The starting design is a 67-residue minibinder that lies against its target, a flavodoxin from Clostridia, with two helices and two loops.

Target sequence: MQTLILYATKSGATEECANILAKKLDNCPIYNLKQSTPDISGYDTIIIGAGVHMGKIYKPVFNYIRQNLNLLLTKTVKIYLCNAYPDTFQKTIDKNIPVELISHSSCIKSFGGKPAFTNPPQETWLNKKNLEDFIETLNK

Starting design: DEEDEEDLVFDGIDLRELSTRELIEEIEMGQDPEWYDPDDPEIREFIRKARRRLRRQLRRGGRGRRR

Here is the predicted structure of the unmutated complex.
Amino acid sequence: MQTLILYATKSGATEECANILAKKLDNCPIYNLKQSTPDISGYDTIIIGAGVHMGKIYKPVFNYIRQNLNLLLTKTVKIYLCNAYPDTFQKTIDKNIPVELISHSSCIKSFGGKPAFTNPPQETWLNKKNLEDFIETLNK
Amino acid sequence: DEEDEEDLVFDGIDLRELSTRELIEEIEMGQDPEWYDPDDPEIREFIRKARRRLRRQLRRGGRGRRR
């Protein structure tokens, strides 16, 4: 199984989570969609991470999903959101992710997030339980 | 605990609780093309209401209270 992490963020929480995931996965490259859009043809599993503000996911991720939807539907897809307001998680998914990809994705989780213009310590915002559960889906 | 006719909560962000500085920062973020299209009706409504709130705070000395 070859896994690739695609993310984009403004606040840094999504990148911190991508780095945690990559350390847990053997030979897992990470790409920031704000900087590049890699060729994913050689990967079996695609992890997509997005920052959230006002119930919107960061535009580079939003655009990537729409532009590459048919290709993503040929892969195993797992998605994480870094949303600071937990009660908005499901609404954010429904508003931002195409229904085809929601149905196709084997795991969609919130890892927690930083409120805008704040930089709290990771232990205060990170949903470790959801991150660990997400990692368990990758080890199967 | 006060009720307003207008909905001032946007996906967890309550405009009534933001300082003048926080309102300015939210308006700037709402105008960031890497987050939002300028024609997105939800972000336009957020910015419109945030600007109205900011102007009221500036007229009253920037205390962040609703009128």

One binder loop rests W35 against target K10, G51, V52, H53, I57 and Y58, flanked by acidic residues that pair with lysines. Binder F10, I13, I43 and F46 gather around target M54, while the first helix covers target F117. The structures and binding effects here, however plausible, are computed rather than measured. Each step makes replacements in the baseline, the best design so far.

## Step 1

Can E25->H, W35->F and I43->P go in without costing binding?

Prediction: No, binding likely drops, and the baseline stays. No reliable pose emerges, so the new contacts are unknown. Phenylalanine is smaller than the well-surrounded tryptophan, and proline may disturb the second helix where I43 meets target M54.

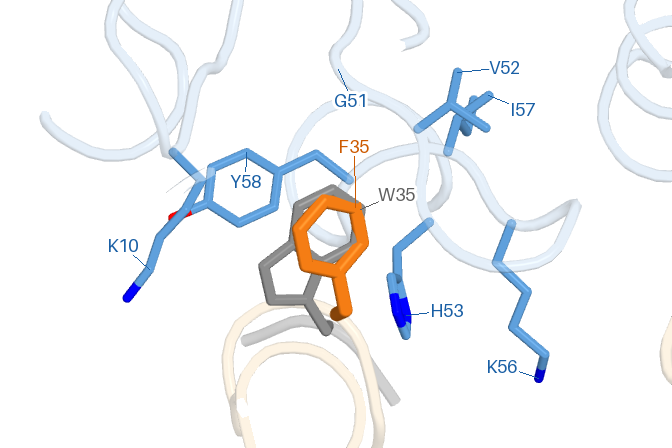
W35->F among target K10, H53, I57 and Y58, with the old side chain gray, the new one orange and target residues blue. Dashes in these pictures mark polar contacts in a single prediction; only those that persist from model to model count as bonds in the text.

## Step 2

What verdict would you give F10->Y, W35->F and D37->W?

Prediction: Unfavourable; binding goes down, and none is kept. The binder cannot be placed with confidence. Besides shrinking W35, this step removes the charge that pairs D37 with target K59.

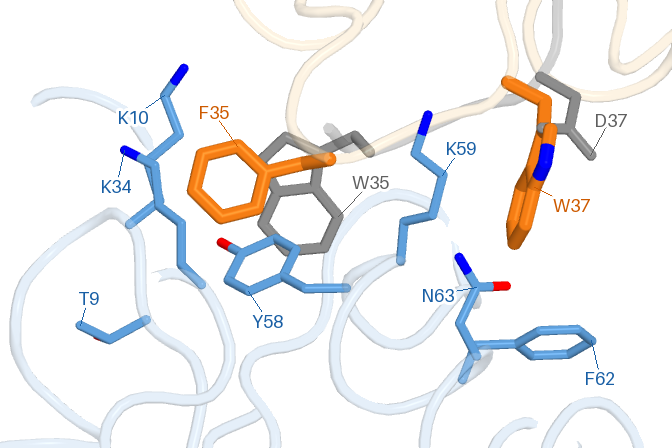
W35->F and D37->W near target K10, Y58 and K59.

## Step 3

Do E34->Q and W35->L tighten or loosen the modelled complex?

Prediction: They loosen it and are dropped. The pose is again uncertain. Glutamine cannot keep the salt bridge to target K34, and leucine lacks tryptophan's broad, flat face; either loss could matter.

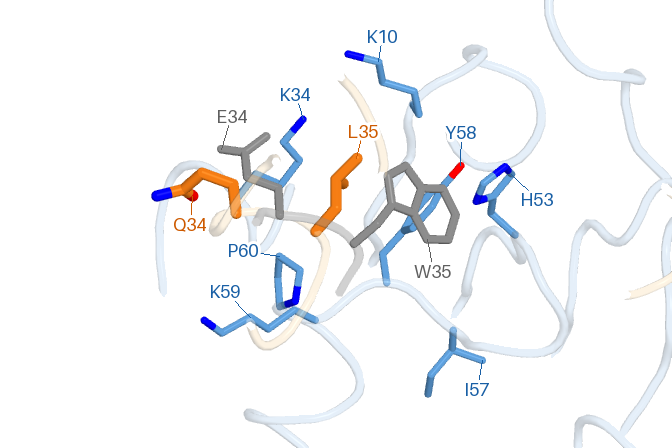
E34->Q and W35->L beside target K10, K34 and Y58.

## Step 4

Is the variant with D11->M, G12->I and W35->F a poorer binder than the baseline?

Prediction: Yes, a poorer binder, so it is set aside. It has no dependable pose, and methionine cannot make D11's salt bridges to target K91 and K95. W35->F recurs in these setbacks, though never alone.

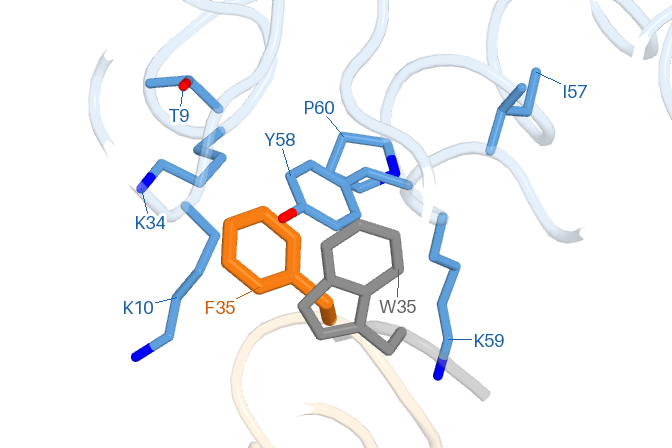
W35->F near target K10, I57 and Y58.

## Step 5

Do E25->M and Y36->F damage the interface?

Prediction: No, they likely benefit binding, and both enter the baseline. M25 still lies against target F117, now with a nonpolar side chain suited to an aromatic ring. F36 gives up tyrosine's hydrogen bonds to target H53 but nestles against H53, M54 and K56, with a backbone hydrogen bond to K59. Better nonpolar packing may outweigh the lost bonds and the loss of binder D37's salt bridge.

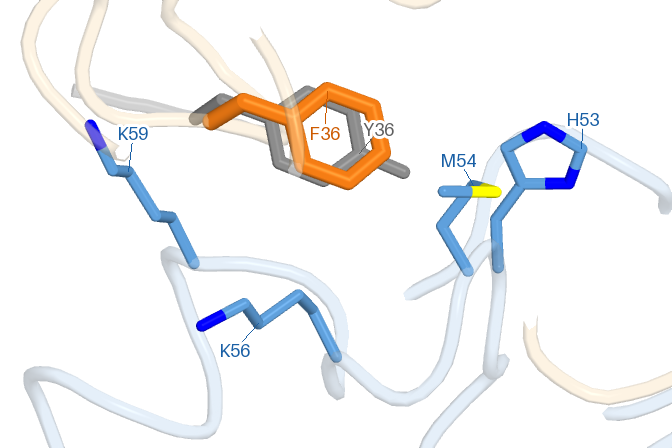
Y36->F among target H53, M54, K56 and K59.

## Step 6

Can D11->G, I13->L and E26->H go in without costing binding?

Prediction: Yes, binding should hold steady, so the baseline stays. G11 surrenders the salt bridges to target K91 and K95, and L13 keeps target M54 but leaves Y85. H26 rests on target A116 and F117, and binder E42 gains a salt bridge to target K56. Gains and losses may cancel.

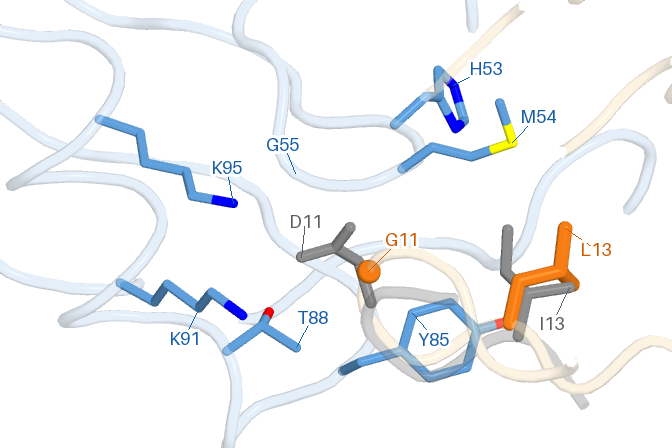
D11->G and I13->L near target M54, Y85, K91 and K95.

## Step 7

How would you judge P33->E with E34->Y?

Prediction: Unfavourable; binding goes down, and neither is kept. E33 retains the backbone hydrogen bond to target K59. Y34, however, only leans on target K34, where glutamate forms salt bridges to K10 and K34 and hydrogen bonds to Y58 and K59. This lysine-rich patch appears to prefer an acid.

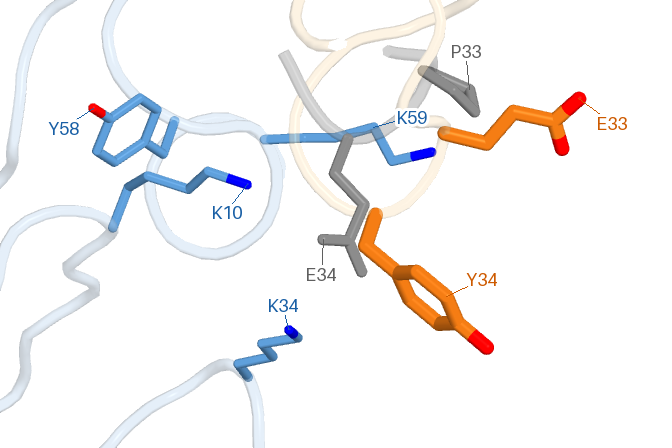
P33->E and E34->Y beside target K10, K34, Y58 and K59.

## Step 8

In the model, do D32->W, W35->L and F36->Y tighten or loosen the complex?

Prediction: They loosen it greatly and are discarded. Without a trustworthy pose, the cause is unclear. The loop loses both its large ring at 35 and the acid that pairs D32 with target K10.

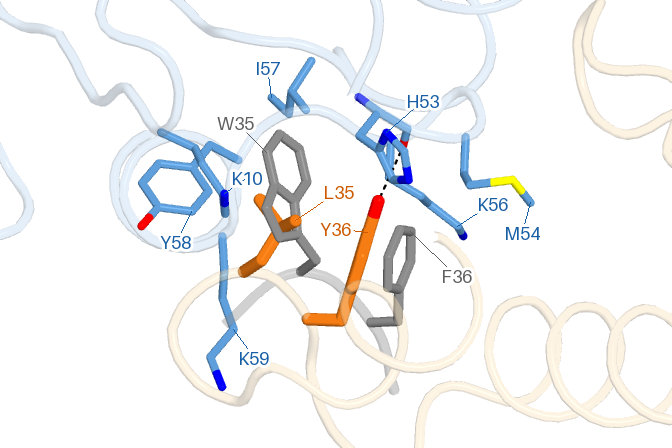
W35->L and F36->Y near target H53, M54, I57 and Y58.

## Step 9

Do I13->T, E26->F and E34->L make a poorer binder than the baseline?

Prediction: Yes, a poorer one, and the baseline stands. F26 packs against target H53, A116 and F117, but T13 leaves M54 and only grazes Y85. L34 keeps target Y58 and the backbone bond to K59 yet cannot form salt bridges. Binder D11 loses its salt bridges too, so the cost may be spread out.

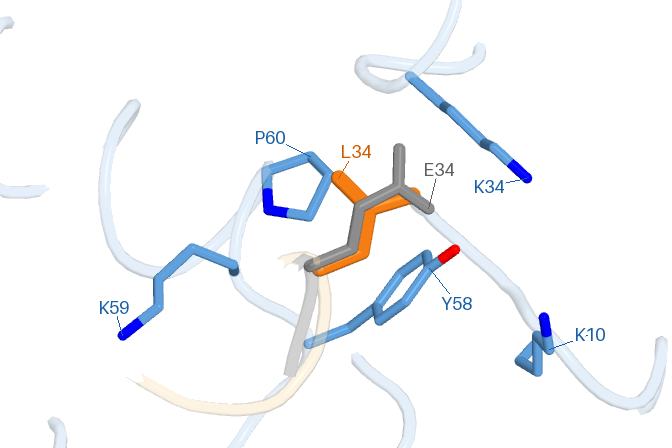
E34->L near target K10, K34, Y58 and K59.

## Step 10

Would D11->K, W35->M and E42->F harm the interface?

Prediction: Yes, binding likely suffers badly, and none carries forward. No convincing pose is found. Two acids that pair with target K95 disappear, one becoming a potentially repulsive lysine, while flexible methionine replaces a rigid ring.

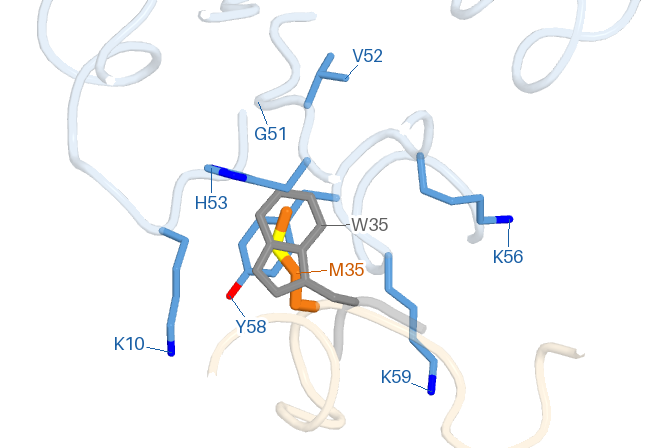
W35->M near target K10, H53 and Y58.

## Step 11

Can D37->E, D40->E and F46->N be made without losing binding?

Prediction: No, binding likely drops sharply, so the baseline stays. The longer acids seem well placed: E37 reaches target K59, and E40 keeps K56. But small, polar N46 hardly meets target M54, and binder I13 also slips off it. Uncovering that methionine is a plausible cause.

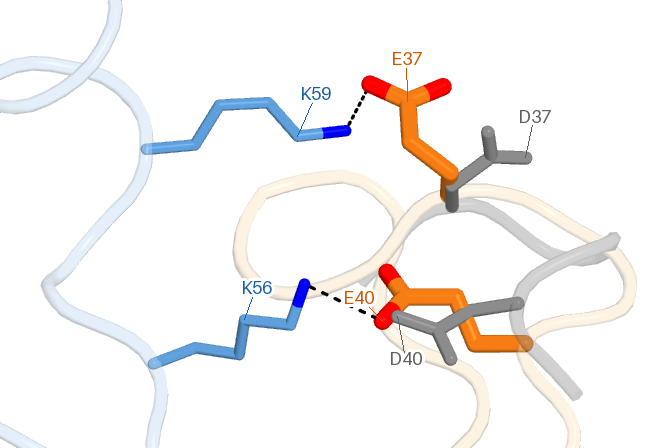
D37->E and D40->E with target K56 and K59.

## Step 12

What is your verdict on D11->E and E26->Q?

Prediction: Neutral; binding is flat, and the baseline is unchanged. E11 preserves both salt bridges to target K91 and K95. Q26 trades target H53 and F117 for M54, and binder D37 regains target K59. The contacts shuffle without evident gain.

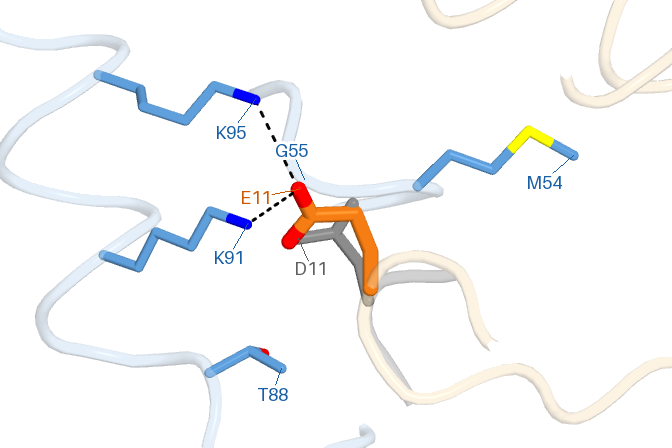
D11->E beside target M54, K91 and K95.

## Step 13

Do D11->G, E26->H and R52->A tighten or loosen the computed complex?

Prediction: They tighten it, and all three join the baseline. G11 gives up two salt bridges, while H26 both hydrogen-bonds to target H53 and packs against F117. The neighbouring loop shifts: binder M29 gains target K10 and Y58, and binder D32 and E34 release K10. Position 52 makes no lasting target contact before or after. Step 6 shares the first two replacements, so adding R52->A or retaining I13 may matter, but the contacts do not explain the gain.

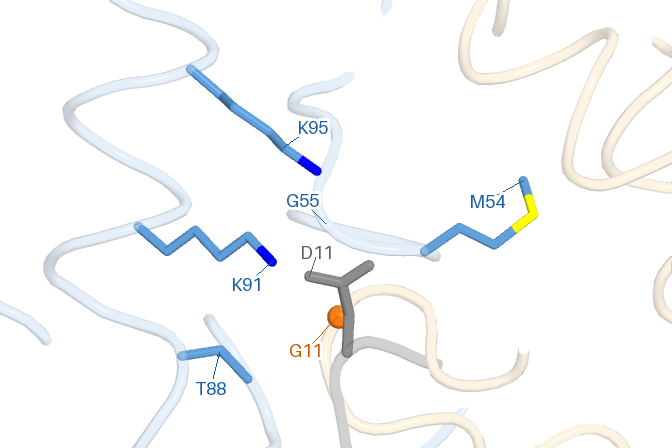
D11->G near target M54, G55, K91 and K95.

## Step 14

Is the variant with E34->A, F36->E and I43->M a poorer binder than the baseline?

Prediction: Yes, far poorer, and it is dropped. A34 loses the salt bridge to target K34. E36 offers a hydrogen bond to target H53 in place of a ring packed against H53, M54, K56 and Y58, probably a poor trade. M43 moves from target K56 to M54.

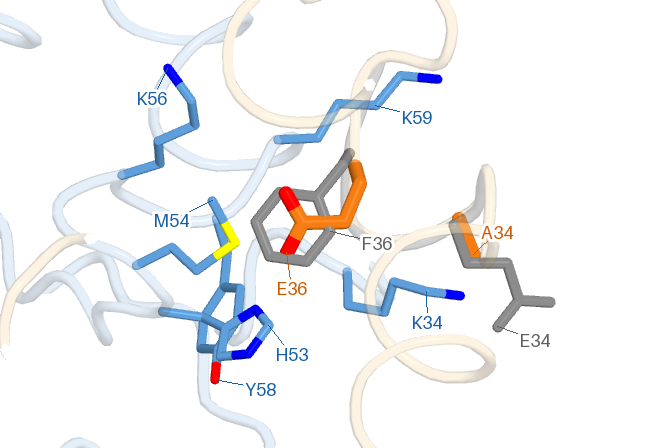
E34->A and F36->E among target K34, H53, M54 and Y58.

## Step 15

Do G11->H, I13->L and W35->E damage the interface?

Prediction: Yes, binding likely suffers severely, and the baseline stands. H11 adds a hydrogen bond to the backbone of target M54, while L13 keeps only Y85. In this baseline, W35 lies against target T9, K10, K34 and Y58, with a backbone bond to K59. E35 exchanges all that for a salt bridge to K10, suggesting that charge cannot substitute for the ring.

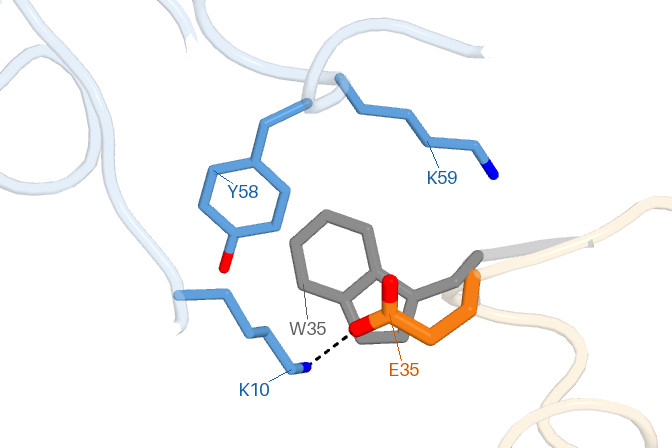
W35->E near target K10, Y58 and K59, with the old binder laid onto the new pose.

## Step 16

Can I13->L, G30->A and W35->Y go in without costing binding?

Prediction: Yes, binding should improve, and all three enter the baseline. Y35 keeps the packing against target K10, K34 and Y58 and the backbone bond to K59, and adds a hydrogen bond to K34. A ring with a polar tip may suit these lysines. A30 brings a methyl group to target M54 and may steady the helix, while L13 only brushes the target.

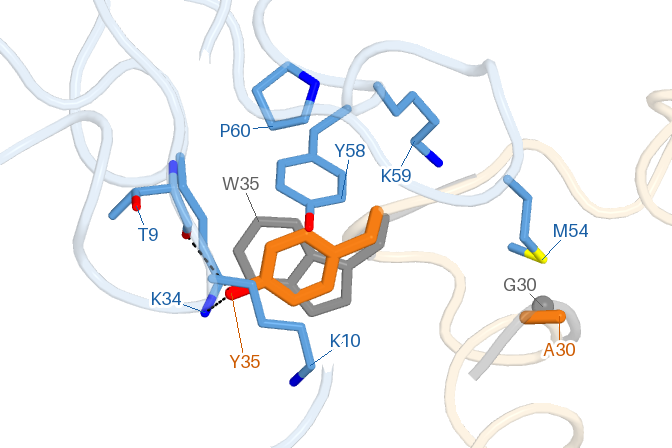
G30->A and W35->Y near target K10, K34, M54 and Y58.

## Step 17

What verdict would you give L13->I, H26->E and Y35->W?

Prediction: Unfavourable; binding goes down, and none is kept. I13 meets target Y85, and E26 keeps histidine's contacts. W35 returns to its starting site by target G51, V52 and H53, giving up the hydrogen bonds to K34 and K59. Salt bridges to target K10 reappear, but binder M29 and A30 lose packing, which may count for more.

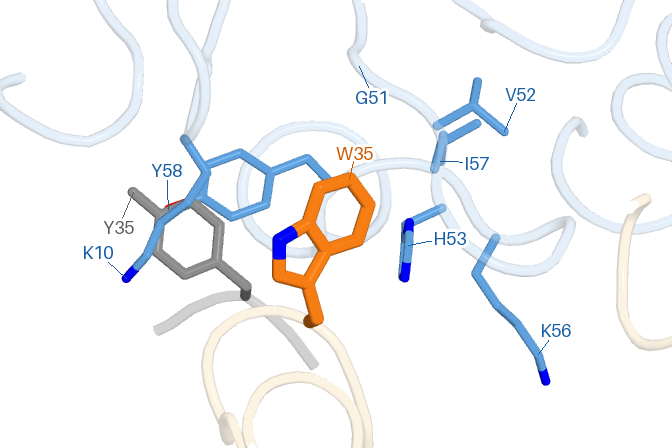
Y35->W among target K10, G51, V52, H53 and Y58.

## Step 18

Do D1->N, F36->L and E42->M tighten or loosen the modelled complex?

Prediction: They loosen it greatly, so the baseline stays. Position 1 has no stable target contact either way. L36 only skims target H53, M54 and K56, where phenylalanine fits closely. M42 packs against target M54 and K56 but forfeits salt bridges to K56 and K95. Either loss could be responsible.

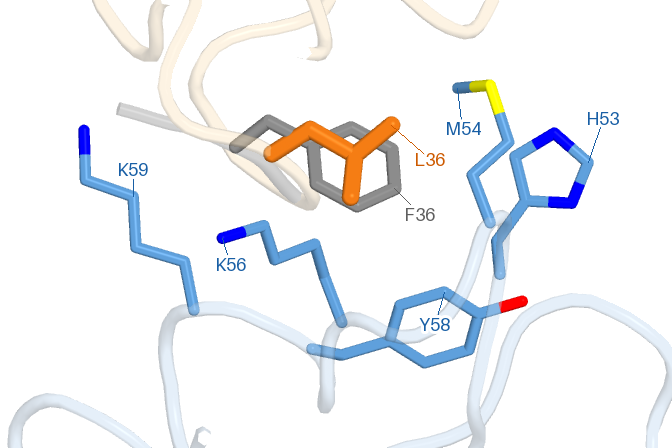
F36->L near target H53, M54, K56 and Y58.

## What this target wants

The best design comes from step 16 and is predicted to bind far better than the start, with a confidently modelled interface. It carries D11->G, I13->L, E25->M, E26->H, G30->A, W35->Y, Y36->F and R52->A.

Final design: DEEDEEDLVFGGLDLRELSTRELIMHIEMAQDPEYFDPDDPEIREFIRKARARLRRQLRRGGRGRRR

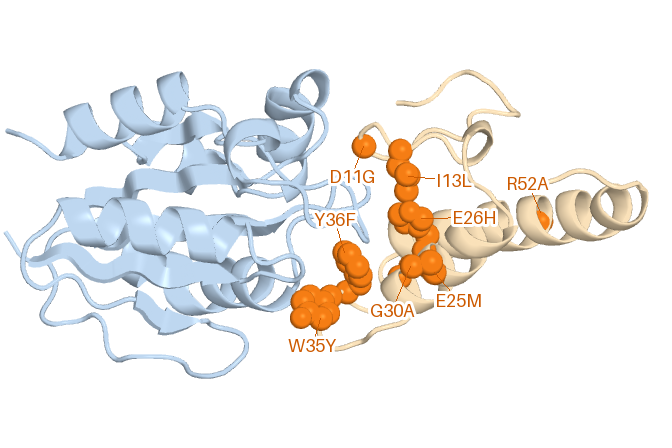
The whole final complex, with the target pale blue, the binder pale orange and side chains that differ from the start as orange spheres.

Because replacements come in groups, individual preferences are inferences. The predictions favour two aromatic anchors: binder Y35, packing against target K10, K34 and Y58 with a hydrogen bond to K34, and binder F36, against target H53, M54, K56 and Y58. They also favour nonpolar cover for target M54 from binder F10, A30 and F46, and for target F117 from binder M25 and M29, alongside a histidine at 26 that hydrogen-bonds to target H53.

Acids suit binder positions 34, 40 and 42, facing target K34, K56 and K95, whereas the acid at 11 appears dispensable. The predictions argue against non-aromatic side chains at 35 or 36, a small polar one at 46, and removing the charge at 34 or 42.